A nanobody against a Hymenobacter DUF3108 protein

The starting design was a nanobody of 118 residues, set with its CDR3 along a strand of its target, a DUF3108 domain-containing protein from Hymenobacter. All the structures here were computer models, and every binding outcome was a prediction drawn from them. Numbering runs sequentially along each chain, with no antibody scheme.

The target: MNRFLTFALPRPALLLGGALLALTSCSTTSRISMQVPAQLSAAAPLPVTGKQGFRHSYQFGEFATAQVKQGWFSTAAWSWGNAAGGWLPAPVWFDQTRARQKSSFTMQPVGGTAWEAQCAFFAHSDDLRLSPTPNSNVGVTLFSEELYSSIIKAPNQPTWQLILESKNQLGDRPQFARGTLSNGDSVLQVRPIAQLLRRDGRPMTLPFGVPVGYEFARPDGSVVAAVELMGRGRVWVAPTLTPAVKGPVAAALTAMLIHQQRM

The starting nanobody: QVQLVESGGGLVQAGGSLRLSCAASGSTFKPFAPGWYRQAPGKERELVAAIIQPRRFTYYADSVKGRFTISRDNAKNTVYLQMNSLKPEDTAVYYCAAWFADEQWLYWGQGTQVTVSS

Predicted structure:
Amino acid sequence: MNRFLTFALPRPALLLGGALLALTSCSTTSRISMQVPAQLSAAAPLPVTGKQGFRHSYQFGEFATAQVKQGWFSTAAWSWGNAAGGWLPAPVWFDQTRARQKSSFTMQPVGGTAWEAQCAFFAHSDDLRLSPTPNSNVGVTLFSEELYSSIIKAPNQPTWQLILESKNQLGDRPQFARGTLSNGDSVLQVRPIAQLLRRDGRPMTLPFGVPVGYEFARPDGSVVAAVELMGRGRVWVAPTLTPAVKGPVAAALTAMLIHQQRM
Amino acid sequence: QVQLVESGGGLVQAGGSLRLSCAASGSTFKPFAPGWYRQAPGKERELVAAIIQPRRFTYYADSVKGRFTISRDNAKNTVYLQMNSLKPEDTAVYYCAAWFADEQWLYWGQGTQVTVSS
């Protein structure tokens, strides 16, 4: 099984004492793409575009954003430590990191209802570090949490909320963000997609099953939308979605694209 | 055009130690899922250790737990693999790999040979 490997690597196994120029002759990269959910394979992908001299819009298919605002990404970090000769047999530091960001945008399909989104990101991490140097440390994460929320509104429409959350603690396998998009009556599960395809079509994943995109599914398991968060991004939307659902879904997909580096 | 440059391999006696380094160049600041892989002759390439940003979670293959330590230095954009208590079965070509969020490429270093003599 060749998840991250090709057995037929043509390059030398050893480059002892070689000049850096030998590295340029042995380019080794693997093109990868998200595996699209089977229920959406017949839908044409909608490439994400939106740079128009300024990075203030996102467009895919019939949808375009306006008034994209990203607040400052705020981080705070505290370290408490026991320098050499403290209570413990070896120096230990406790690091606490918090991050937050707010953003907002308007998402409107051509000729349709404008949906406004107010988004908030929060992250928290508690770490035990065994080195005085944070940039060269060895340590373990005791607890981490990420929360992403978007409130999506339009006139005379129910309010929708996107909620994505992950919590991790020492001893667990890494858990990645997942959650729901709902308005109280309708619910879509928002689930990570970790399956990738190599250029040759063989499946693979990144370590730990790190997600490269997300799918939106009804409670019966049918998938109605997906987003690839790699590169510029791509979007899939089932043609069976009504405009009343498609708008909030498009807004949720956009919120995730705006925050892709945090997922 | 990202390049991963590996160093630190070599020949070592069983029980010895080596430290592998992987420096990333080409301007991305934070590889999302950097990791070390190895391939022994006649075997498939396997994941040895990895770090997930931003939570500093680490993964180790069962065969190396307690002996190997992965770490990173964000200021130098470098990932390390400290290998202690080396065994002959650790003999392999070790590869650094990383995915960068703004690209659709998984990058691999050229590999560095680690040979552990009995």

Binder residues Q104, L106 and W108 made backbone hydrogen bonds to target I32, S30 and T28, much as neighbouring strands do in a sheet. Nearby, binder F32, L47, A50, I52, Y59 and W99 covered a hydrophobic stretch of the target from L206 to V212. The CDR2 arginines, R55 and R56, reached a more polar area.

The first mutant was A101P, in CDR3, and binding to the target rose, per the model. Alanine and proline both made a backbone hydrogen bond with target G231, so the contacts did not explain the gain. Proline restricts the backbone and may have steadied the loop. This mutant became the running best.

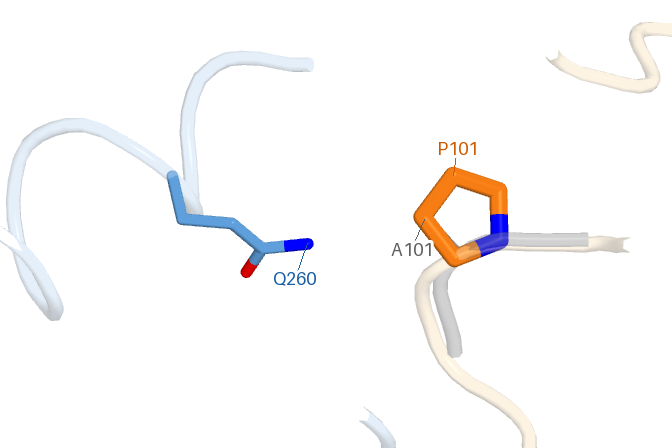
A101P near target Q260, with the old side chain gray, the new one orange and target residues blue. Throughout, dashed lines are the polar contacts of just the one model drawn; some don't hold up in repeat predictions, and the text doesn't count them.

Following I51D and Y107R, the complex showed severely impaired predicted binding. In CDR2, I51 had only grazed target F208, while Y107 in CDR3 had rested on target T29. The mutant could not be placed reliably. Position 51 usually points into a nanobody's core, where a charge is costly, but either mutation could have been responsible.

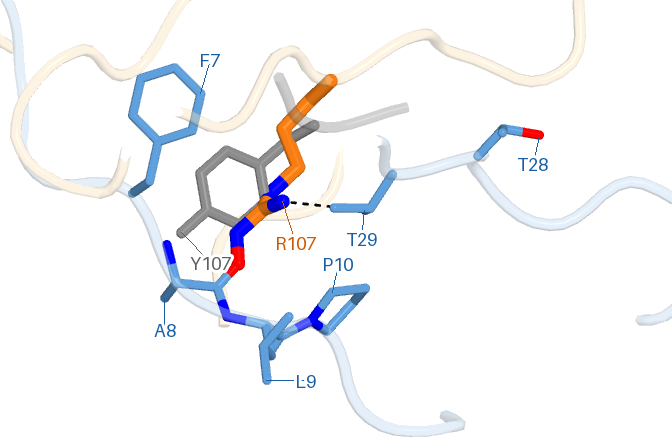
Y107R with target residues F7 to P10, T28 and T29.

Carrying A33I and L106I, the modelled complex appeared more stable than the running best. In CDR1, A33 had touched only target P207, whereas isoleucine also reached L206 and V210, plausibly covering that hydrophobic patch better. Position 106 kept its backbone bond to target S30 and its packing against I32 and M204, and binder W108 gained contact with target T29. The credit could not be divided, and both mutations were carried forward.

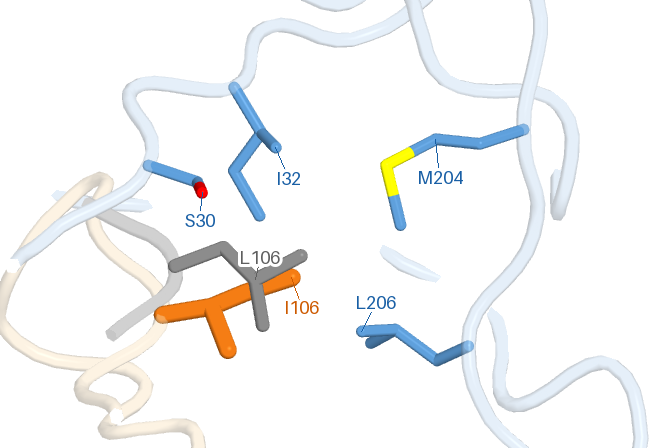
L106I among target S30, I32, M204 and L206.

The predicted binding call for R55S with I106R was a large loss. Binder R55 had formed a salt bridge with target D95 and hydrogen bonds to P134 and T141, and serine is too short and uncharged to replace it. At 106, a charge arrived where isoleucine had lain against target I32 and M204. With no dependable pose, both remained suspects.

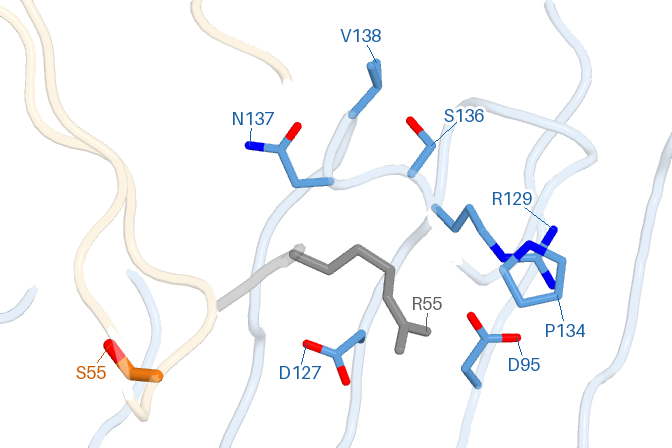
R55S, laid onto the earlier design's pose, with target D95, D127, R129 and P134.

When introduced into this binder, R55K and I106A sharply impaired predicted binding, and the model again settled on no clear arrangement. Lysine kept the charge that had paired with target D95, though with fewer hydrogen-bond donors. Alanine removed most of the side chain that had met target I32 and M204. Keeping a positive charge at 55 was thus not enough for this pair.

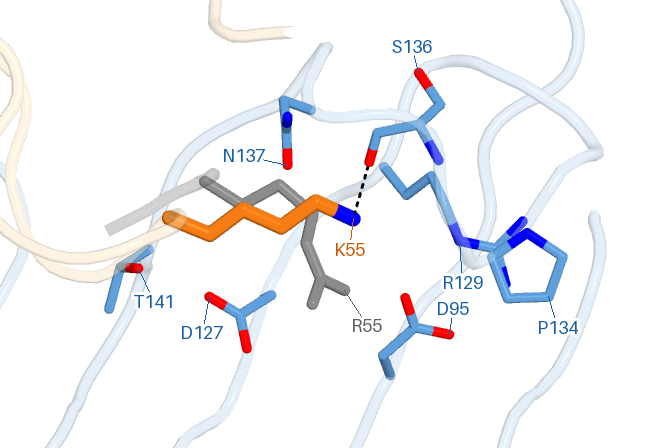
R55K with target D95, D127, R129 and T141.

With I33V, binding held steady, per the model. Valine, one carbon smaller, gave up target L206 but retained P207 and V210, suggesting that the extra reach was dispensable. The running best kept isoleucine.

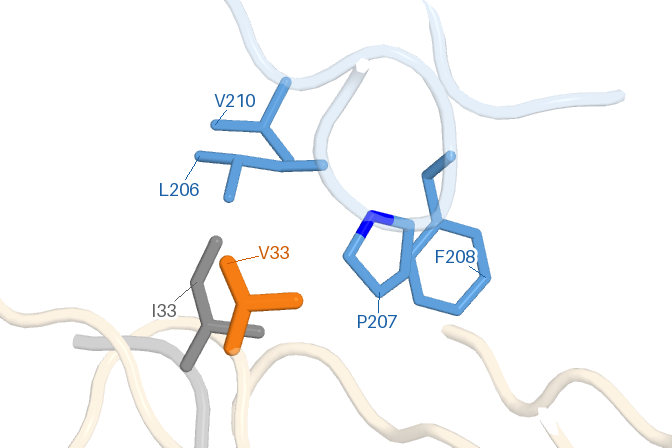
I33V against target L206, P207, F208 and V210.

Following Q104D, the complex showed greatly impaired binding in the prediction. The CDR3 glutamine had hydrogen-bonded to target E228 and leaned on M230. Aspartate lost both contacts, though it kept the backbone bond to target I32 and gained a salt bridge with R31. Binder Q110 also left target C26. In this setting, the new ion pair apparently did not make up for what was lost.

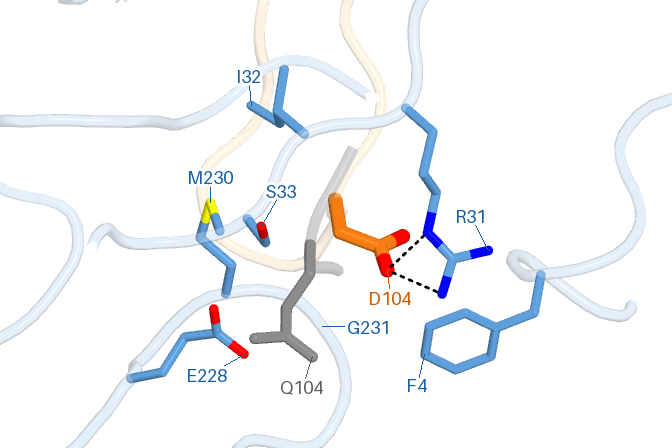
Q104D with target R31, I32, E228 and M230.

Carrying F57L, the modelled complex appeared about as stable as the running best. The CDR2 phenylalanine had touched target N168 and P174, and leucine held only P174. Elsewhere, binder Q3 and N74 gained hydrogen bonds to target S27 and N135. The ring seemed optional, but the mutation was not retained.

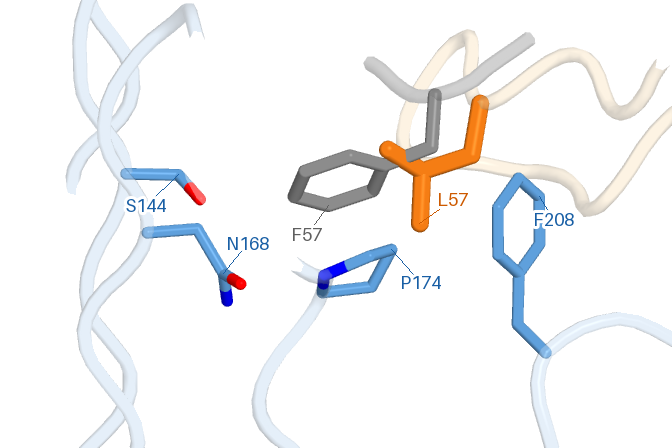
F57L near target S144, N168, P174 and F208.

For A50F with I106M, the computed binding call was a heavy loss. Binder A50 had sat against target P207, where a phenyl ring may not have fitted. Methionine offered target I32 and M204 a hydrophobic but more flexible partner. The placement was too uncertain to show which change mattered.

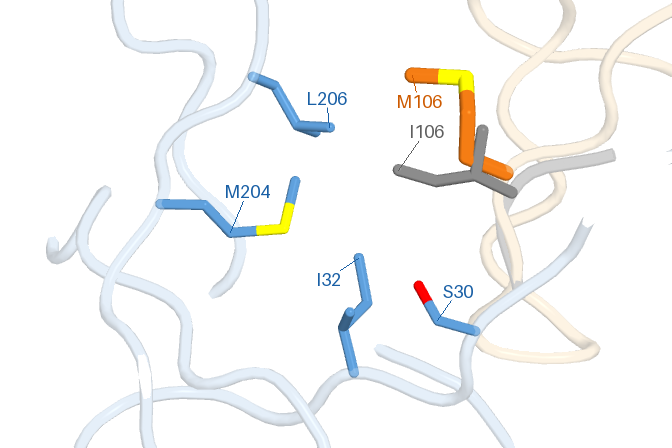
I106M with target S30, I32, M204 and L206.

Introduced together, Q104D and W105Y improved predicted binding. Aspartate again lost the hydrogen bond to target E228, bridged to R31 and kept the backbone bond to I32, but now it also lay against R31 and M230. Tyrosine covered target T29 and R31, just as tryptophan had. Since Q104D alone had fared badly, its neighbour made the difference, perhaps because the smaller ring let aspartate settle closer. W105Y was never tested alone. The pair joined the running best.

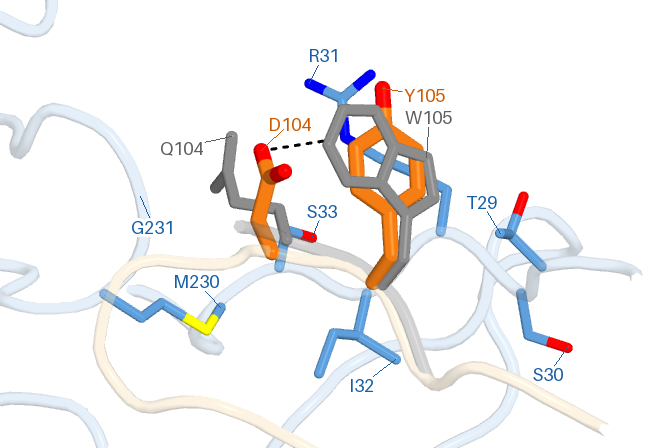
Q104D and W105Y with target T29, R31, I32 and M230.

With Y59F and D102Y, binding dropped, per the model. Position 59 in CDR2 still touched target F208 without its hydroxyl. In CDR3, Y102 kept aspartate's backbone bond to target G231 and added packing against Q260 and M263, while binder I106 reached target L206. However, binder F32, I33 and W99 lost target V210, L206 and V212, respectively. The pair may have eased the nanobody off the hydrophobic patch.

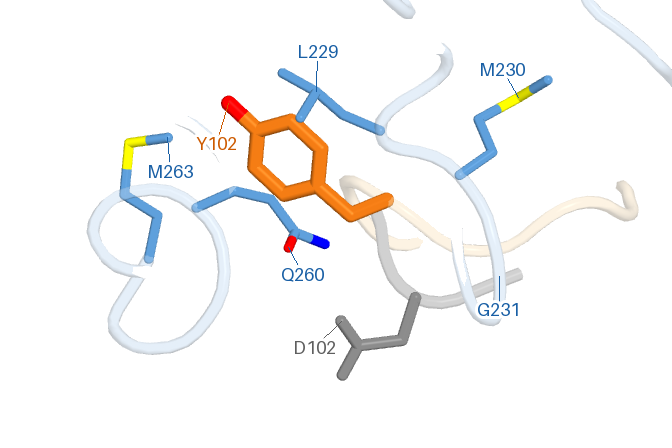
D102Y with target M230, G231, Q260 and M263.

Following F29R and R56L, predicted binding was essentially unchanged. Binder position 29, in CDR1, had no lasting target contact either way. Leucine at 56 removed a positive charge close to target R129, but it also gave up N137 and G139 and traded a backbone hydrogen bond to T141 for packing. Those effects may have cancelled, and neither mutation was kept.

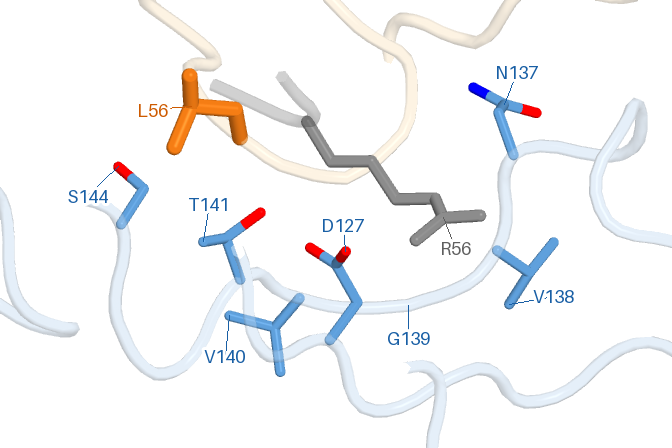
R56L with target D127, N137, G139 and T141.

Carrying I106L, a return to the starting residue, the modelled complex appeared less stable than the running best. Both side chains met target I32 and M204, with the same backbone bond to S30, so the contacts did not explain it. Isoleucine branches at the beta carbon and favors an extended backbone, which may have suited this strand pairing. That would also fit the losses in the double mutants bearing arginine, alanine or methionine here.

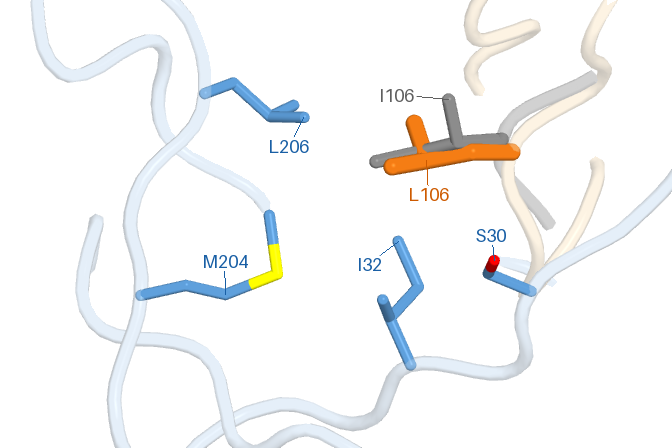
I106L beside target S30, I32, M204 and L206.

The predicted binding call for I52F, in CDR2, was no real change. Phenylalanine kept isoleucine's contacts with target F208 and V210 and added F176. Binder A50, W99 and D104 picked up target F208, V210 and G231, respectively. The wider contact brought no clear benefit, and isoleucine stayed.

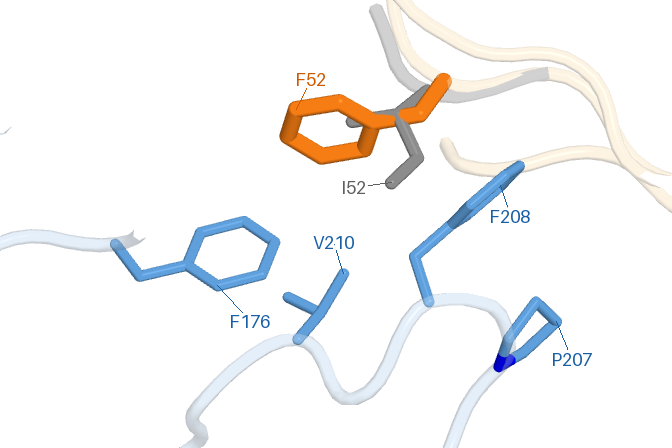
I52F among target F176, P207, F208 and V210.

When introduced into the running best, I52L had little effect on predicted binding. Leucine kept target F208 and exchanged V210 for P174 and F176. Binder A50 gained target F208, while binder F32 lost target V210. This site seemed to accept several hydrophobic shapes, and the running best stood.

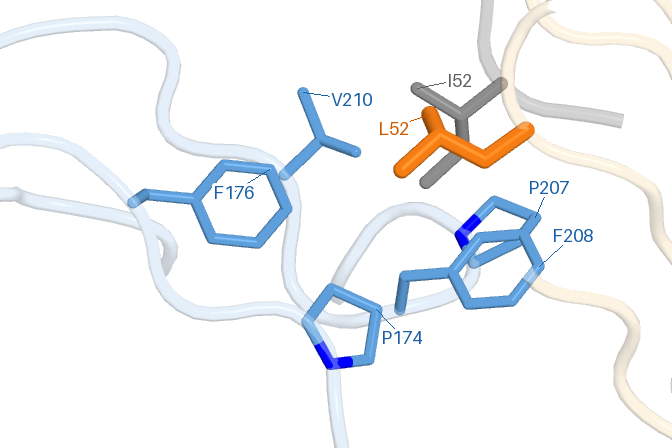
I52L among target P174, F176, F208 and V210.

With F29E and D102L, binding fell steeply, per the model, and no trustworthy pose emerged. Binder F29 had made no regular target contact, and D102 had bonded to target G231 only through its backbone, so the contacts offered little explanation. Either mutation might have disturbed its own loop. Both mutants that replaced D102 had lost ground, but each carried a second change.

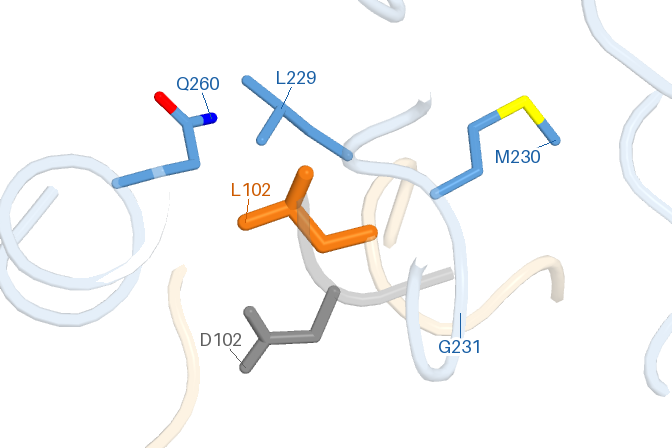
D102L with target L229, M230, G231 and Q260.

The best design overall therefore carried A33I, A101P, Q104D, W105Y and L106I. Its predicted binding was far better than that of the starting design, although the modelled interface was only moderately confident.

The final nanobody: QVQLVESGGGLVQAGGSLRLSCAASGSTFKPFIPGWYRQAPGKERELVAAIIQPRRFTYYADSVKGRFTISRDNAKNTVYLQMNSLKPEDTAVYYCAAWFPDEDYIYWGQGTQVTVSS

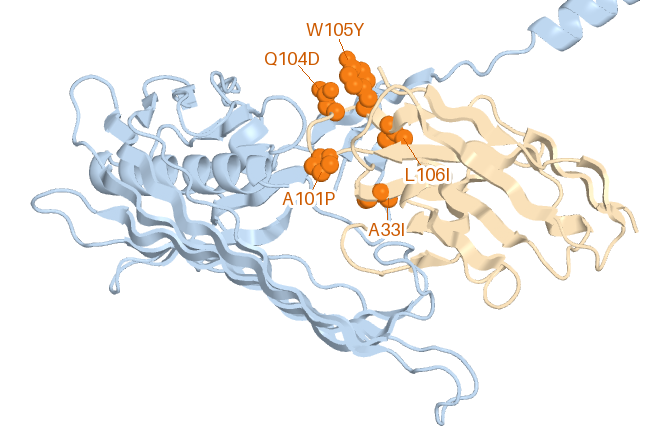
The whole final complex, with the target pale blue, the binder pale orange and side chains that differ from the start as orange spheres.

What the predictions favored against this target was, first, a binder strand paired with target T28 to I32 through positions 104, 106 and 108. Isoleucine at 106, facing target I32 and M204, did better than leucine. Aspartate at 104 beside target R31 paid off only with tyrosine at 105, and proline was preferred to alanine at 101.

The predictions also favored hydrophobic cover over target L206 to V212. Isoleucine or valine served at binder position 33, isoleucine, leucine or phenylalanine at 52, and phenylalanine or leucine at neighbouring 57, with F32 and W99 present throughout. The changes to avoid were Q104D on its own and any departure from isoleucine at 106. Binder A50, I51, R55, Y59, D102 and Y107 also looked safest left alone, though the evidence for each came only from double mutants.